# Side-chain preferences of a minibinder against a DUF6318 family protein

## Target and starting design

The target was a DUF6318 family protein from Micrococcaceae, possibly a single domain of it, and the binder was a 63-residue miniprotein. All structures and effects on binding described here were computed, and none was measured.

Target sequence: MAAETPTATGTPPPTPTPSAVYKPADATGPAQNVPVPVLPEVAKTETKEGAEAFAKYWFQLLSYGYETGDTKPLSAVTGPDCTMCERAKQVQEGWHQDGRWLAGGKVTTPAVNTTFAVAADGNYQVAVQVSQEALSYYNPDKSLDSTEPKPADSGNLMLVVFRDGAWYVQTIEPIVG

Starting binder: MKKIDKEEFFAYLKKLYKRLRKHGFSEEDAFKIAKEIMESFFPGNPDAEKYFEEFVKEVKKER

Here is the predicted structure of the unmutated complex.
């Protein structure tokens, strides 16, 4: 007799559901419960500090795309003529298909600076030093397909525009490399 | 302090300057922006300052 009698007088209140726990991607599986980067409040202003905060935020969205394959947040703040942006999105969307995933590839911005000078076409420029960790490509069976080793940090020129209370990236071009 | 290859440094500055001008920055603003970017990557580096001044002179000769 394997009867286990639960303690039951009345219905207990529902147990709170545990919050989802962020798990980074690794050799055992894709990332889970990845928080979407949040636009800082200062980035809602047409100021030097706002442009610099937006540039950092944009690269956080890029990193999110590598981690999750979800490029929609990045696309929402990126203009149609950014060729380098489209190449990155193609890698992110392309590998995150059919149960495949990327691990690593975290993007950070050790230096961000703008003079806040505005060009005749309305663009500002932001110089961004970008660091990206090595990137590992995994198959659905958890085998490692390939690795992109950590590249040297790169210098990038972001051209951004402030329109209707929000920043947008027009283009990103390498300064070095 | 990072060591700087002068030819590589000039190549980077020329590319940077041309991009800034292509996007509508004035010559004065393009030089100012380029200087601040290079100071950010090479803070306090006397060779970077010297090579930047030489770059500005070269660009102005070509006008």
């Amino acid at each position: 007799m394997a009867a286990e009698t639960p303690t039951a007088t009345g219905t207990p209140p529902p147990t709170p559901t545990p919050s989802a726990v962020y798990k980074p991607a690794d050799a055992t599986g894709p990332a889970q419960n990845v928080p979407v980067p949040v636009l800082p409040e200062v980035a809602k202003t047409e100021t030097k500090e706002g442009a610099e905060a937006f540039a950092k935020y944009w690269f956080q969205l890029l990193s999110y795309g590598y981690e999750t394959g979800d490029t929609k947040p990045l696309s929402a703040v990126t203009g149609p003529d950014c060729t380098m942006c489209e190449r990155a999105k193609q890698v992110q969307e392309g590998w995150h298909q059919d149960g495949r995933w990327l691990a690593g590839g975290k993007v950070t911005t050790p230096a961000v600076n703008t003079t806040f000078a505005v060009a005749a076409d309305g663009n500002y420029q932001v110089a961004v030093q970008v660091s990206q960790e090595a990137l590992s490509y995994y198959n659905p069976d958890k085998s490692l397909d390939s690795t992109e080793p950590k590249p040297a940090d790169s210098g990038n020129l972001m051209l951004v525009v402030f329109r209707d209370g929000a920043w947008y990236v027009q283009t990103i071009e390498p300064i070095v490399g | 302090m990072k060591k700087i290859d002068k030819e590589e440094f000039f190549a980077y500055l020329k590319k940077l300057y041309k991009r800034l001008r292509k996007h509508g920055f004035s010559e004065e603003d393009a030089f100012k922006i380029a200087k601040e970017i290079m100071e950010s990557f090479f803070p306090g580096n006397p060779d970077a300052e010297k090579y930047f001044e030489e770059f500005v002179k070269e660009v102005k000769k070509e006008r």

The binder laid two helices and their connecting loop against a set of target strands. From helix 1, Tyr12 rested on target Val176, Leu20 on Leu157 and His23 on Leu159, while Arg19 formed a salt bridge with Glu173 and a hydrogen bond to the Pro174 backbone. In the binder's loop, Gly24 made a backbone hydrogen bond with target Ala120, and Phe25 lay against Ala117, Val118, Ala119, Tyr124 and Gln125.

From helix 2, Asp29 met target Ala117, Ile33 met Thr115 and Gln125, and Glu36 met Thr115. Further along, Ile37 covered target Ala127 and Ile175, and Phe41 covered Gln129 and Gly155.

Each round mutated the binder's parent sequence, meaning the best design up to that point, and was judged against it.

## The end of helix 2

Round 1 introduced Phe41→Tyr, which was disfavored by the calculation. Phenylalanine had lain against target Gln129 and Gly155, whereas the variant could not be placed on the target with confidence. Tyrosine adds only a hydroxyl, so the site may lack either the room or a hydrogen-bonding partner for that group.

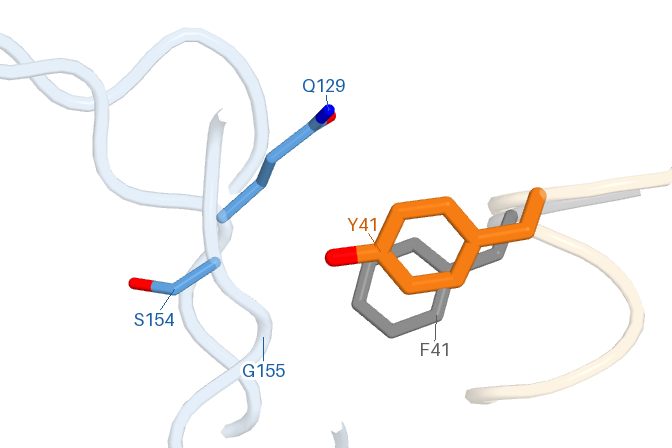
Phe41→Tyr laid onto the parent's pose near target Gln129, Ser154 and Gly155, with the old side chain gray, the new one orange and target residues blue. These views use one predicted model apiece and draw its polar contacts as dashes; a bond that most other predictions lack is treated as absent in the text.

In round 2, Ser40→Leu left the score essentially unchanged. Serine had only grazed target Ala111, while leucine rested on both Ala111 and Ala127, but binder Phe25 lost touch with Tyr124. The added nonpolar contact brought no net predicted benefit, and the parent sequence was retained.

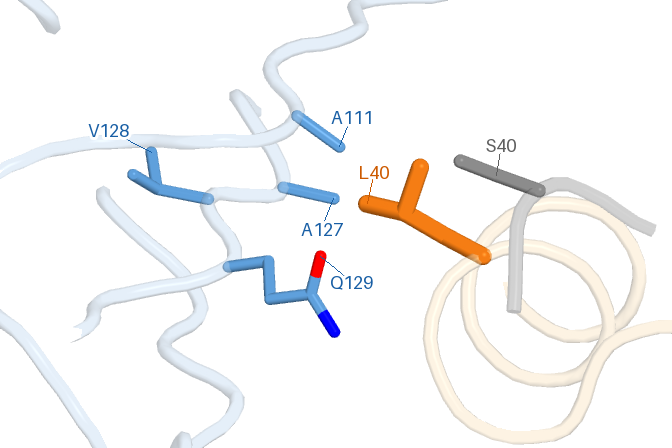
Ser40→Leu with target Ala111, Ala127, Val128 and Gln129.

Phe41→Thr, in round 3, was inferior by the score. No reliable binding pose emerged to replace the one with the ring on target Gln129 and Gly155. A short, polar, branched side chain probably cannot cover the surface that a flat ring does, particularly over a glycine, where the backbone lies exposed.

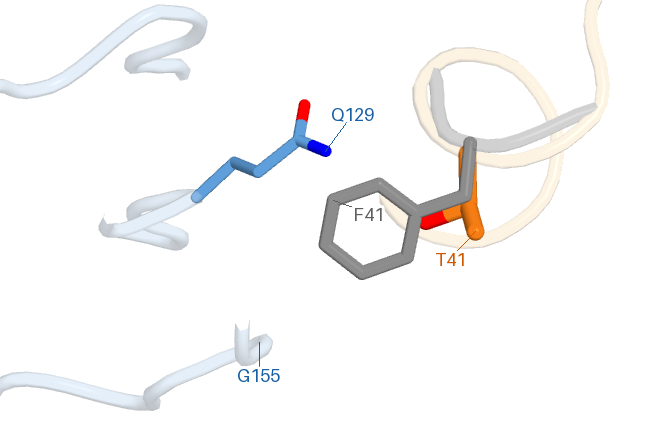
Phe41→Thr laid onto the parent's pose beside target Gln129 and Gly155.

## The helical faces over the target strands

Round 4 combined His23→Lys/Glu36→Met and was about level with the parent sequence by the score. Lysine kept the histidine's contact with target Leu159. Methionine extended the glutamate's contact with Thr115 to Asn113 and Thr114, while binder Phe25 lost Tyr124. This round alone could not show whether both mutations were neutral or had opposing effects, and the pair was not kept.

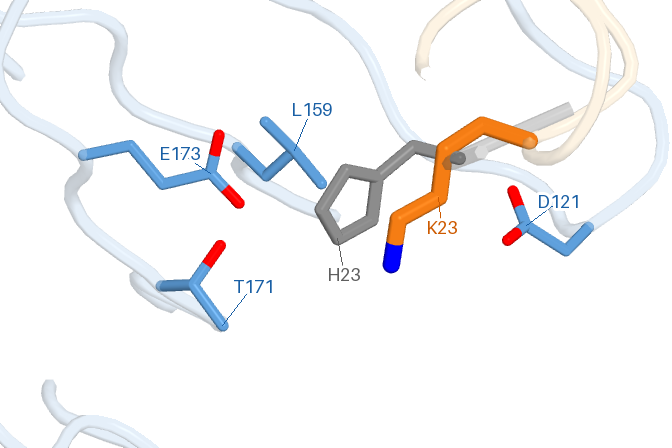
His23→Lys with target Asp121, Leu159, Thr171 and Glu173.

The calculation disfavored Leu20→Ile/Ile33→Leu in round 5. Leu20 had rested on target Leu157, and Ile33 on Thr115 and Gln125, but the variant's placement was uncertain. Both swaps preserve size and hydrophobicity while moving a branch point, which suggests that shape mattered at one or both positions, either against the target or within the binder.

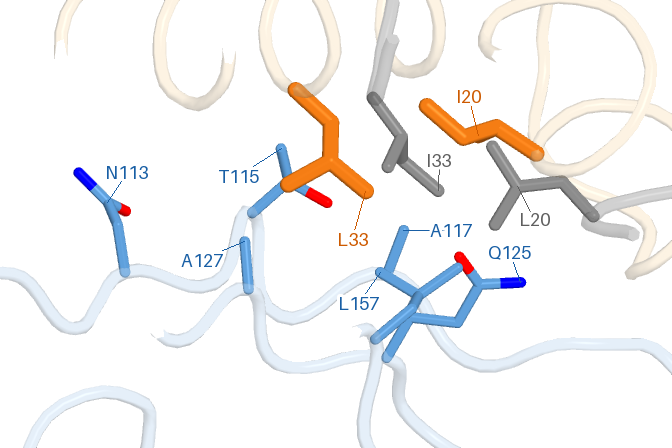
Leu20→Ile/Ile33→Leu with target Thr115, Gln125, Leu157 and nearby residues.

Round 6, Leu20→Glu/Ile33→Val, was inferior by the score. Again there was no dependable pose. Glutamate would bring a charge to the nonpolar target Leu157, and valine would shorten the reach toward Thr115 and Gln125. Either could have been responsible.

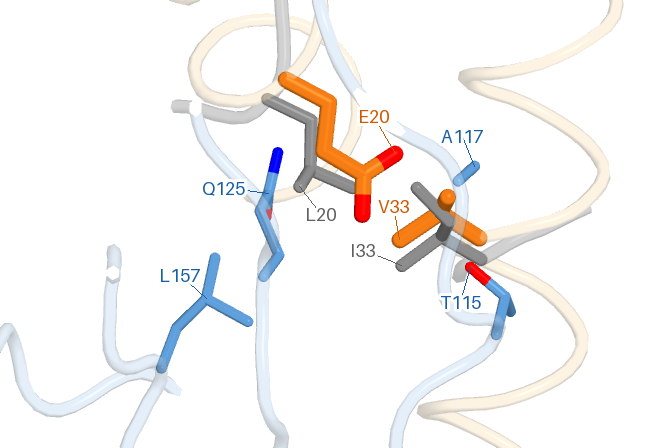
Leu20→Glu/Ile33→Val with target Thr115, Ala117, Gln125 and Leu157.

Glu36→Met alone, in round 7, was favored by the calculation and entered the parent sequence. Where glutamate had met only target Thr115, methionine lay along Asn113, Thr114 and Thr115. A flexible, uncharged chain plausibly covers this stretch without the cost of stripping water from a carboxylate. Elsewhere, binder Tyr12 gained a hydrogen bond to the Ile175 backbone and Ile37 lost Ala127. The comparison with round 4 implied that Lys23 had offset the methionine's benefit.

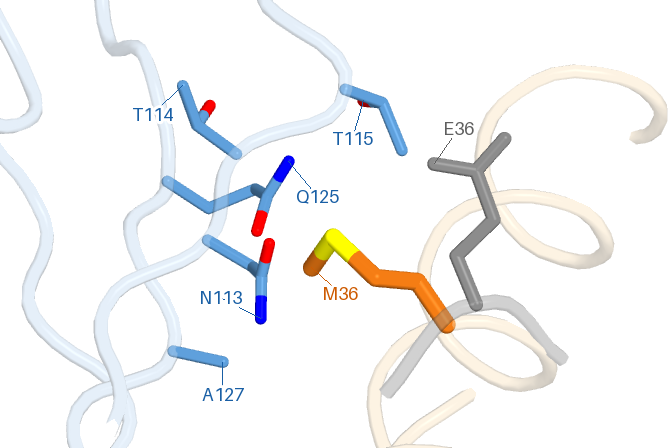
Glu36→Met with target Asn113, Thr114, Thr115, Gln125 and Ala127.

In round 8, Phe41→Arg was inferior by the score. The ring had by then been touching target Ile175 as well as Gln129 and Gly155, and the arginine variant lacked a trustworthy pose. Together with tyrosine and threonine, this result pointed to a site that accommodates polar or charged groups poorly.

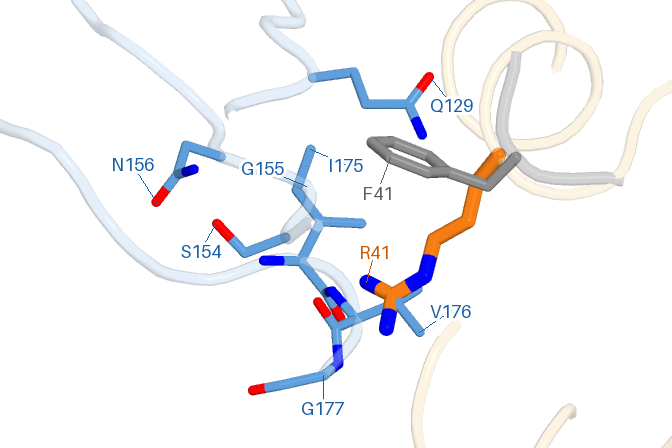
Phe41→Arg laid onto the parent's pose near target Gln129, Gly155, Ile175 and Val176.

## Helix 1 and the connecting loop

Round 9 introduced Tyr12→Asn, which was superior by the score and was carried forward. Tyrosine had leaned on target Ile175 and hydrogen-bonded to its backbone, whereas asparagine made no lasting contact. Binder His23 gained a hydrogen bond to Glu173, Arg19 regained one to the Pro174 backbone, and Ile37 returned to Ala127. Meanwhile, Arg19 lost its packing against Glu173, and Phe41 left Gln129 and Gly155. Removing the bulky ring may have let the binder settle differently, but these mixed changes did not clearly explain the gain.

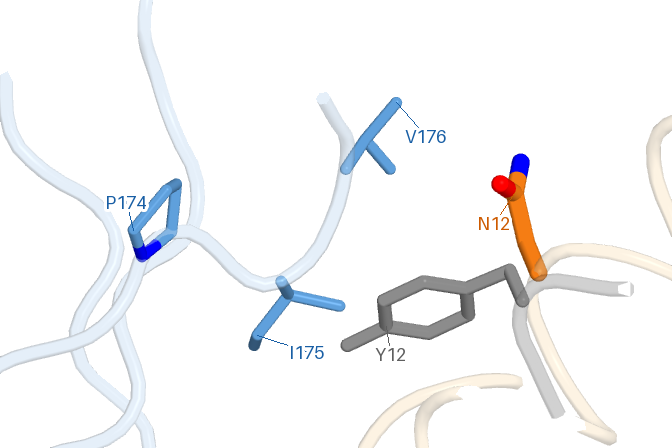
Tyr12→Asn with target Pro174, Ile175 and Val176.

Phe25→Ile/Phe41→Leu was disfavored by the calculation in round 10. Of the target patch that Phe25 had covered, isoleucine retained only Ala119 and Gln125. Leu41 touched Gly155, Val176 and Gly177, where the ring had touched Ile175 and Val176. Binder Leu16 and Leu20 picked up Leu157, and Lys32 picked up Thr115, but the hydrogen bonds from His23 to Glu173 and Gly24 to Ala120 disappeared. Poorer anchoring of the loop was a plausible cause, although the two mutations were not separated.

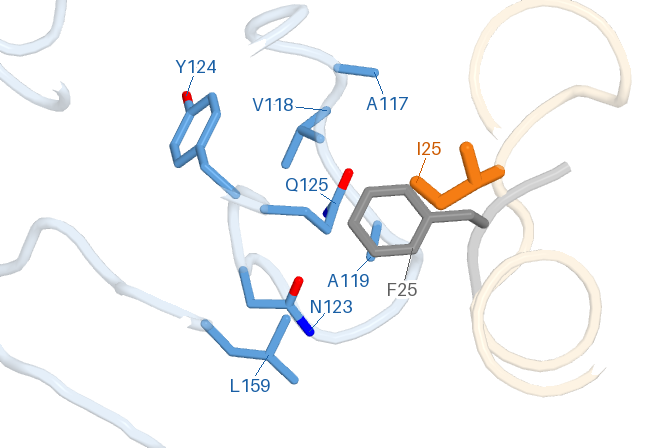
Phe25→Ile with target Ala117, Val118, Ala119, Tyr124, Gln125 and neighboring residues.

In round 11, the calculation favored Gly24→His/Lys32→Asp, and both joined the parent sequence. Histidine preserved the glycine's backbone hydrogen bond with target Ala120 and added side-chain contact with Asp121. Asp32, like the lysine before it, only brushed Thr115. The new contact was at position 24, but the charge reversal at position 32 could also have contributed, so neither mutation could be credited alone.

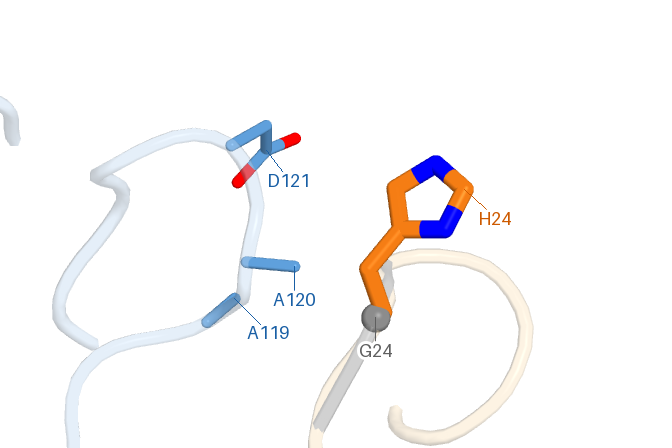
Gly24→His with target Ala119, Ala120 and Asp121.

Round 12 tested Phe25→Arg, which was far inferior by the score. Phenylalanine had nestled among target Ala117, Val118, Ala119, Tyr124, Gln125 and Leu159, and with arginine the complex could no longer be modelled confidently. Placing a charge in this largely nonpolar patch was probably costly, as was giving up the ring's fit.

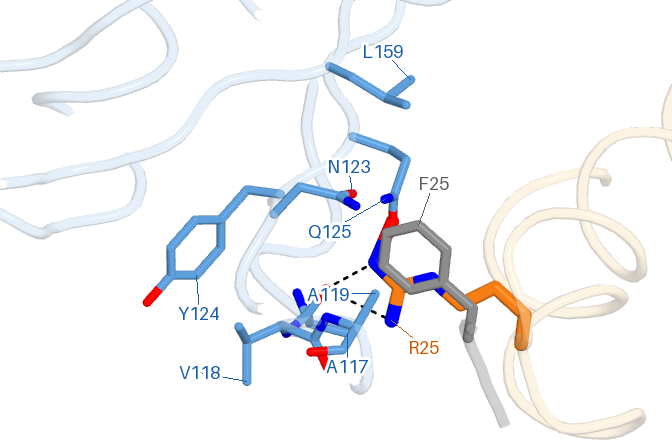
Phe25→Arg with target Ala117, Val118, Ala119, Tyr124, Gln125 and Leu159.

## The rim and center of the interface

Ser40→Thr/Phe42→Leu, in round 13, was superior by the score and became the parent sequence. Serine had made no persistent contact in the preceding model, whereas threonine reached target Asn113. Neither residue at position 42 engaged the target steadily. Binder Met36 gained Ala127 and Phe41 gained Ala127 and Val128, while Ile37 lost Ala127 and Phe25 lost Tyr124. The end of helix 2 appeared to have reseated on the strand, through threonine's extra methyl group, altered internal packing at position 42, or both.

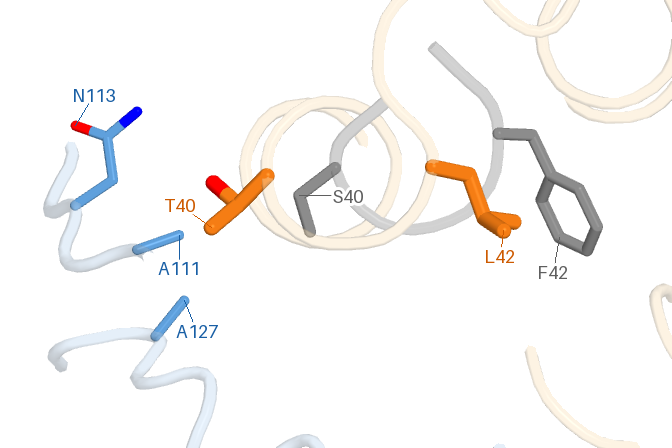
Ser40→Thr/Phe42→Leu with target Ala111, Asn113 and Ala127.

Round 14 paired Glu8→Met/His23→Arg and was disfavored by the calculation. Position 8 made no sustained target contact in either form. Arg23 stayed on target Leu159 but exchanged the histidine's hydrogen bond with Glu173 for a salt bridge with Asp121. Binder Arg19 lost its bond to the Pro174 backbone, and Ile37 gained Leu157. As in round 4, a long cation seemed a poor substitute for His23, though an effect of Met8 could not be excluded.

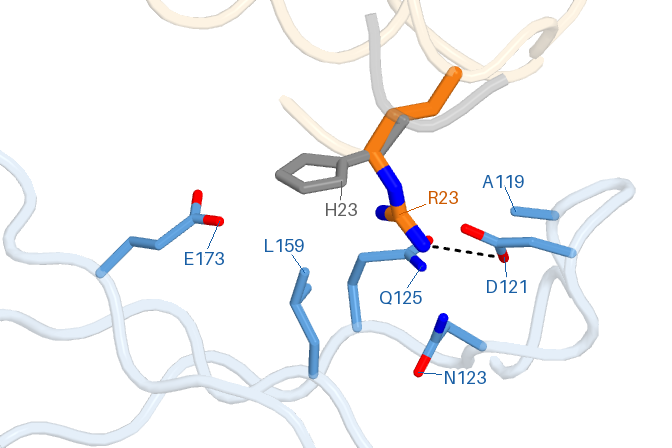
His23→Arg with target Asp121, Leu159, Glu173 and nearby residues.

In round 15, Arg19→Leu was favored by the calculation and was retained. Leucine still lay against target Glu173 but gave up the arginine's salt bridge and its hydrogen bond to the Pro174 backbone. Binder Phe25 regained Leu159, Phe41 gained Asn156, and Ile37 shifted from Ile175 to Leu157. The salt bridge may have been worth little because it competed with water, while a compact, helix-forming leucine may have allowed a better fit across the strands.

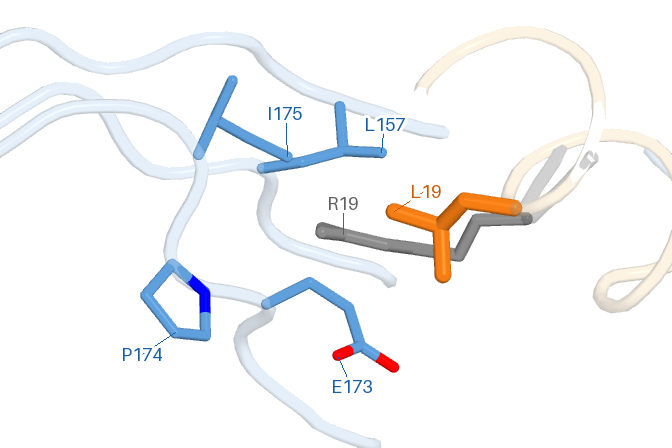
Arg19→Leu with target Leu157, Glu173, Pro174 and Ile175.

Ile33→Arg was inferior by the score in round 16. Arginine kept the isoleucine's contact with target Thr115 but traded Gln125 for Ala117. Binder Asn12 reached Ile175 and Val176, and Lys15 bonded to the Pro174 backbone. However, His23 and His24 lost their hydrogen bonds to Glu173 and Ala120, and Phe25 lost Leu159. The long, charged side chain appeared to dislodge the loop region.

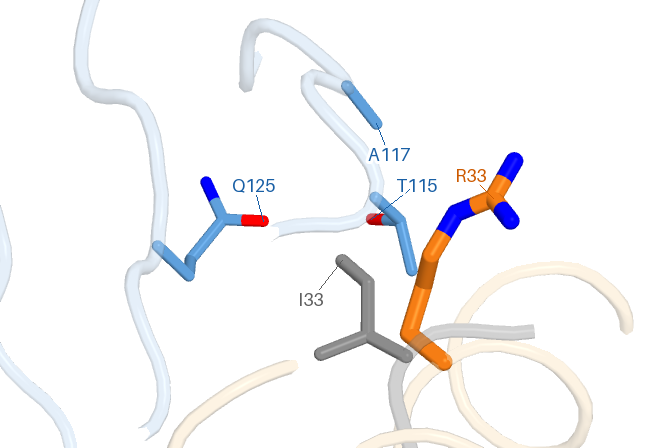
Ile33→Arg with target Thr115, Ala117 and Gln125.

The calculation disfavored Phe25→Leu in round 17. Leucine retained target Ala119 and Gln125 but not Val118 or Leu159. The hydrogen bonds from binder His23 and His24 were lost, as was Leu16's contact with Ile175, although Thr40 gained Ala111. This single mutation echoed the isoleucine variant, suggesting that hydrophobicity was insufficient without the ring's size and shape.

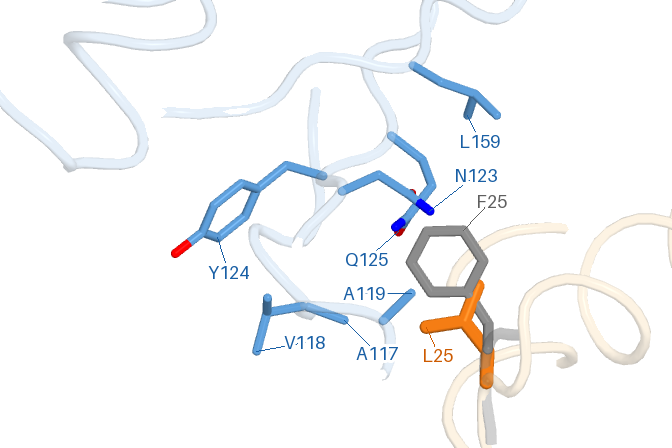
Phe25→Leu with target Val118, Ala119, Gln125, Leu159 and neighboring residues.

## What the predictions favor at this surface

The best design arose in round 15 and carried Tyr12→Asn/Arg19→Leu/Gly24→His/Lys32→Asp/Glu36→Met/Ser40→Thr/Phe42→Leu. It was far superior to the starting design by the score, and its interface was predicted with confidence.

Final binder: MKKIDKEEFFANLKKLYKLLRKHHFSEEDAFDIAKMIMETFLPGNPDAEKYFEEFVKEVKKER

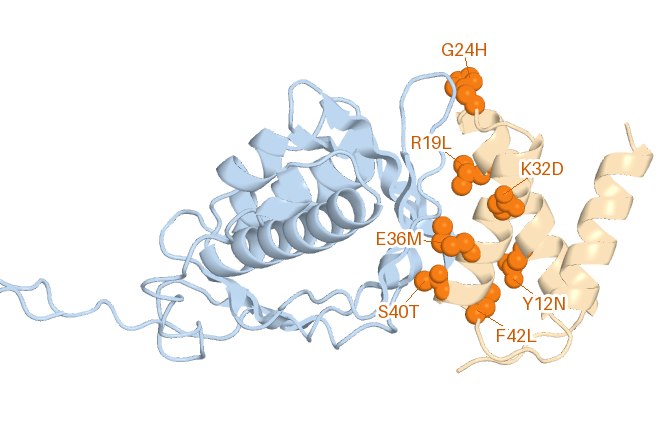
The final complex, with the target pale blue, the binder pale orange and the side chains that differ from the start as orange spheres.

The predictions favored phenylalanine at two apparent anchors. Binder Phe25 sat among target Val118, Ala119, Gln125 and Leu159, while Phe41 spanned Ala127 to Gln129, Gly155, Asn156, Ile175 and Val176. Between them, the preferred contacts were uncharged: binder Ile33 on Thr115 and Gln125, Met36 along Asn113 to Thr115 and Ala127, Ile37 on Leu157, and Thr40 on Ala127.

On helix 1, the best model placed Leu16 on target Ile175 and Leu19 against Glu173, with asparagine preferred over tyrosine at position 12. Its hydrogen bonds ran from binder His23 to Glu173 and from the His24 backbone to Ala120, and both vanished in several disfavored variants.

The calculations argued against smaller aliphatic residues at position 25, polar residues at 41, and arginine at 25, 33 or 41. Less firmly, because the mutations came in pairs, they also argued against replacing Leu20 or putting a long cation at 23. Overall, they favored well-fitted nonpolar coverage of the target strands over salt bridges to the nearby acidic residues.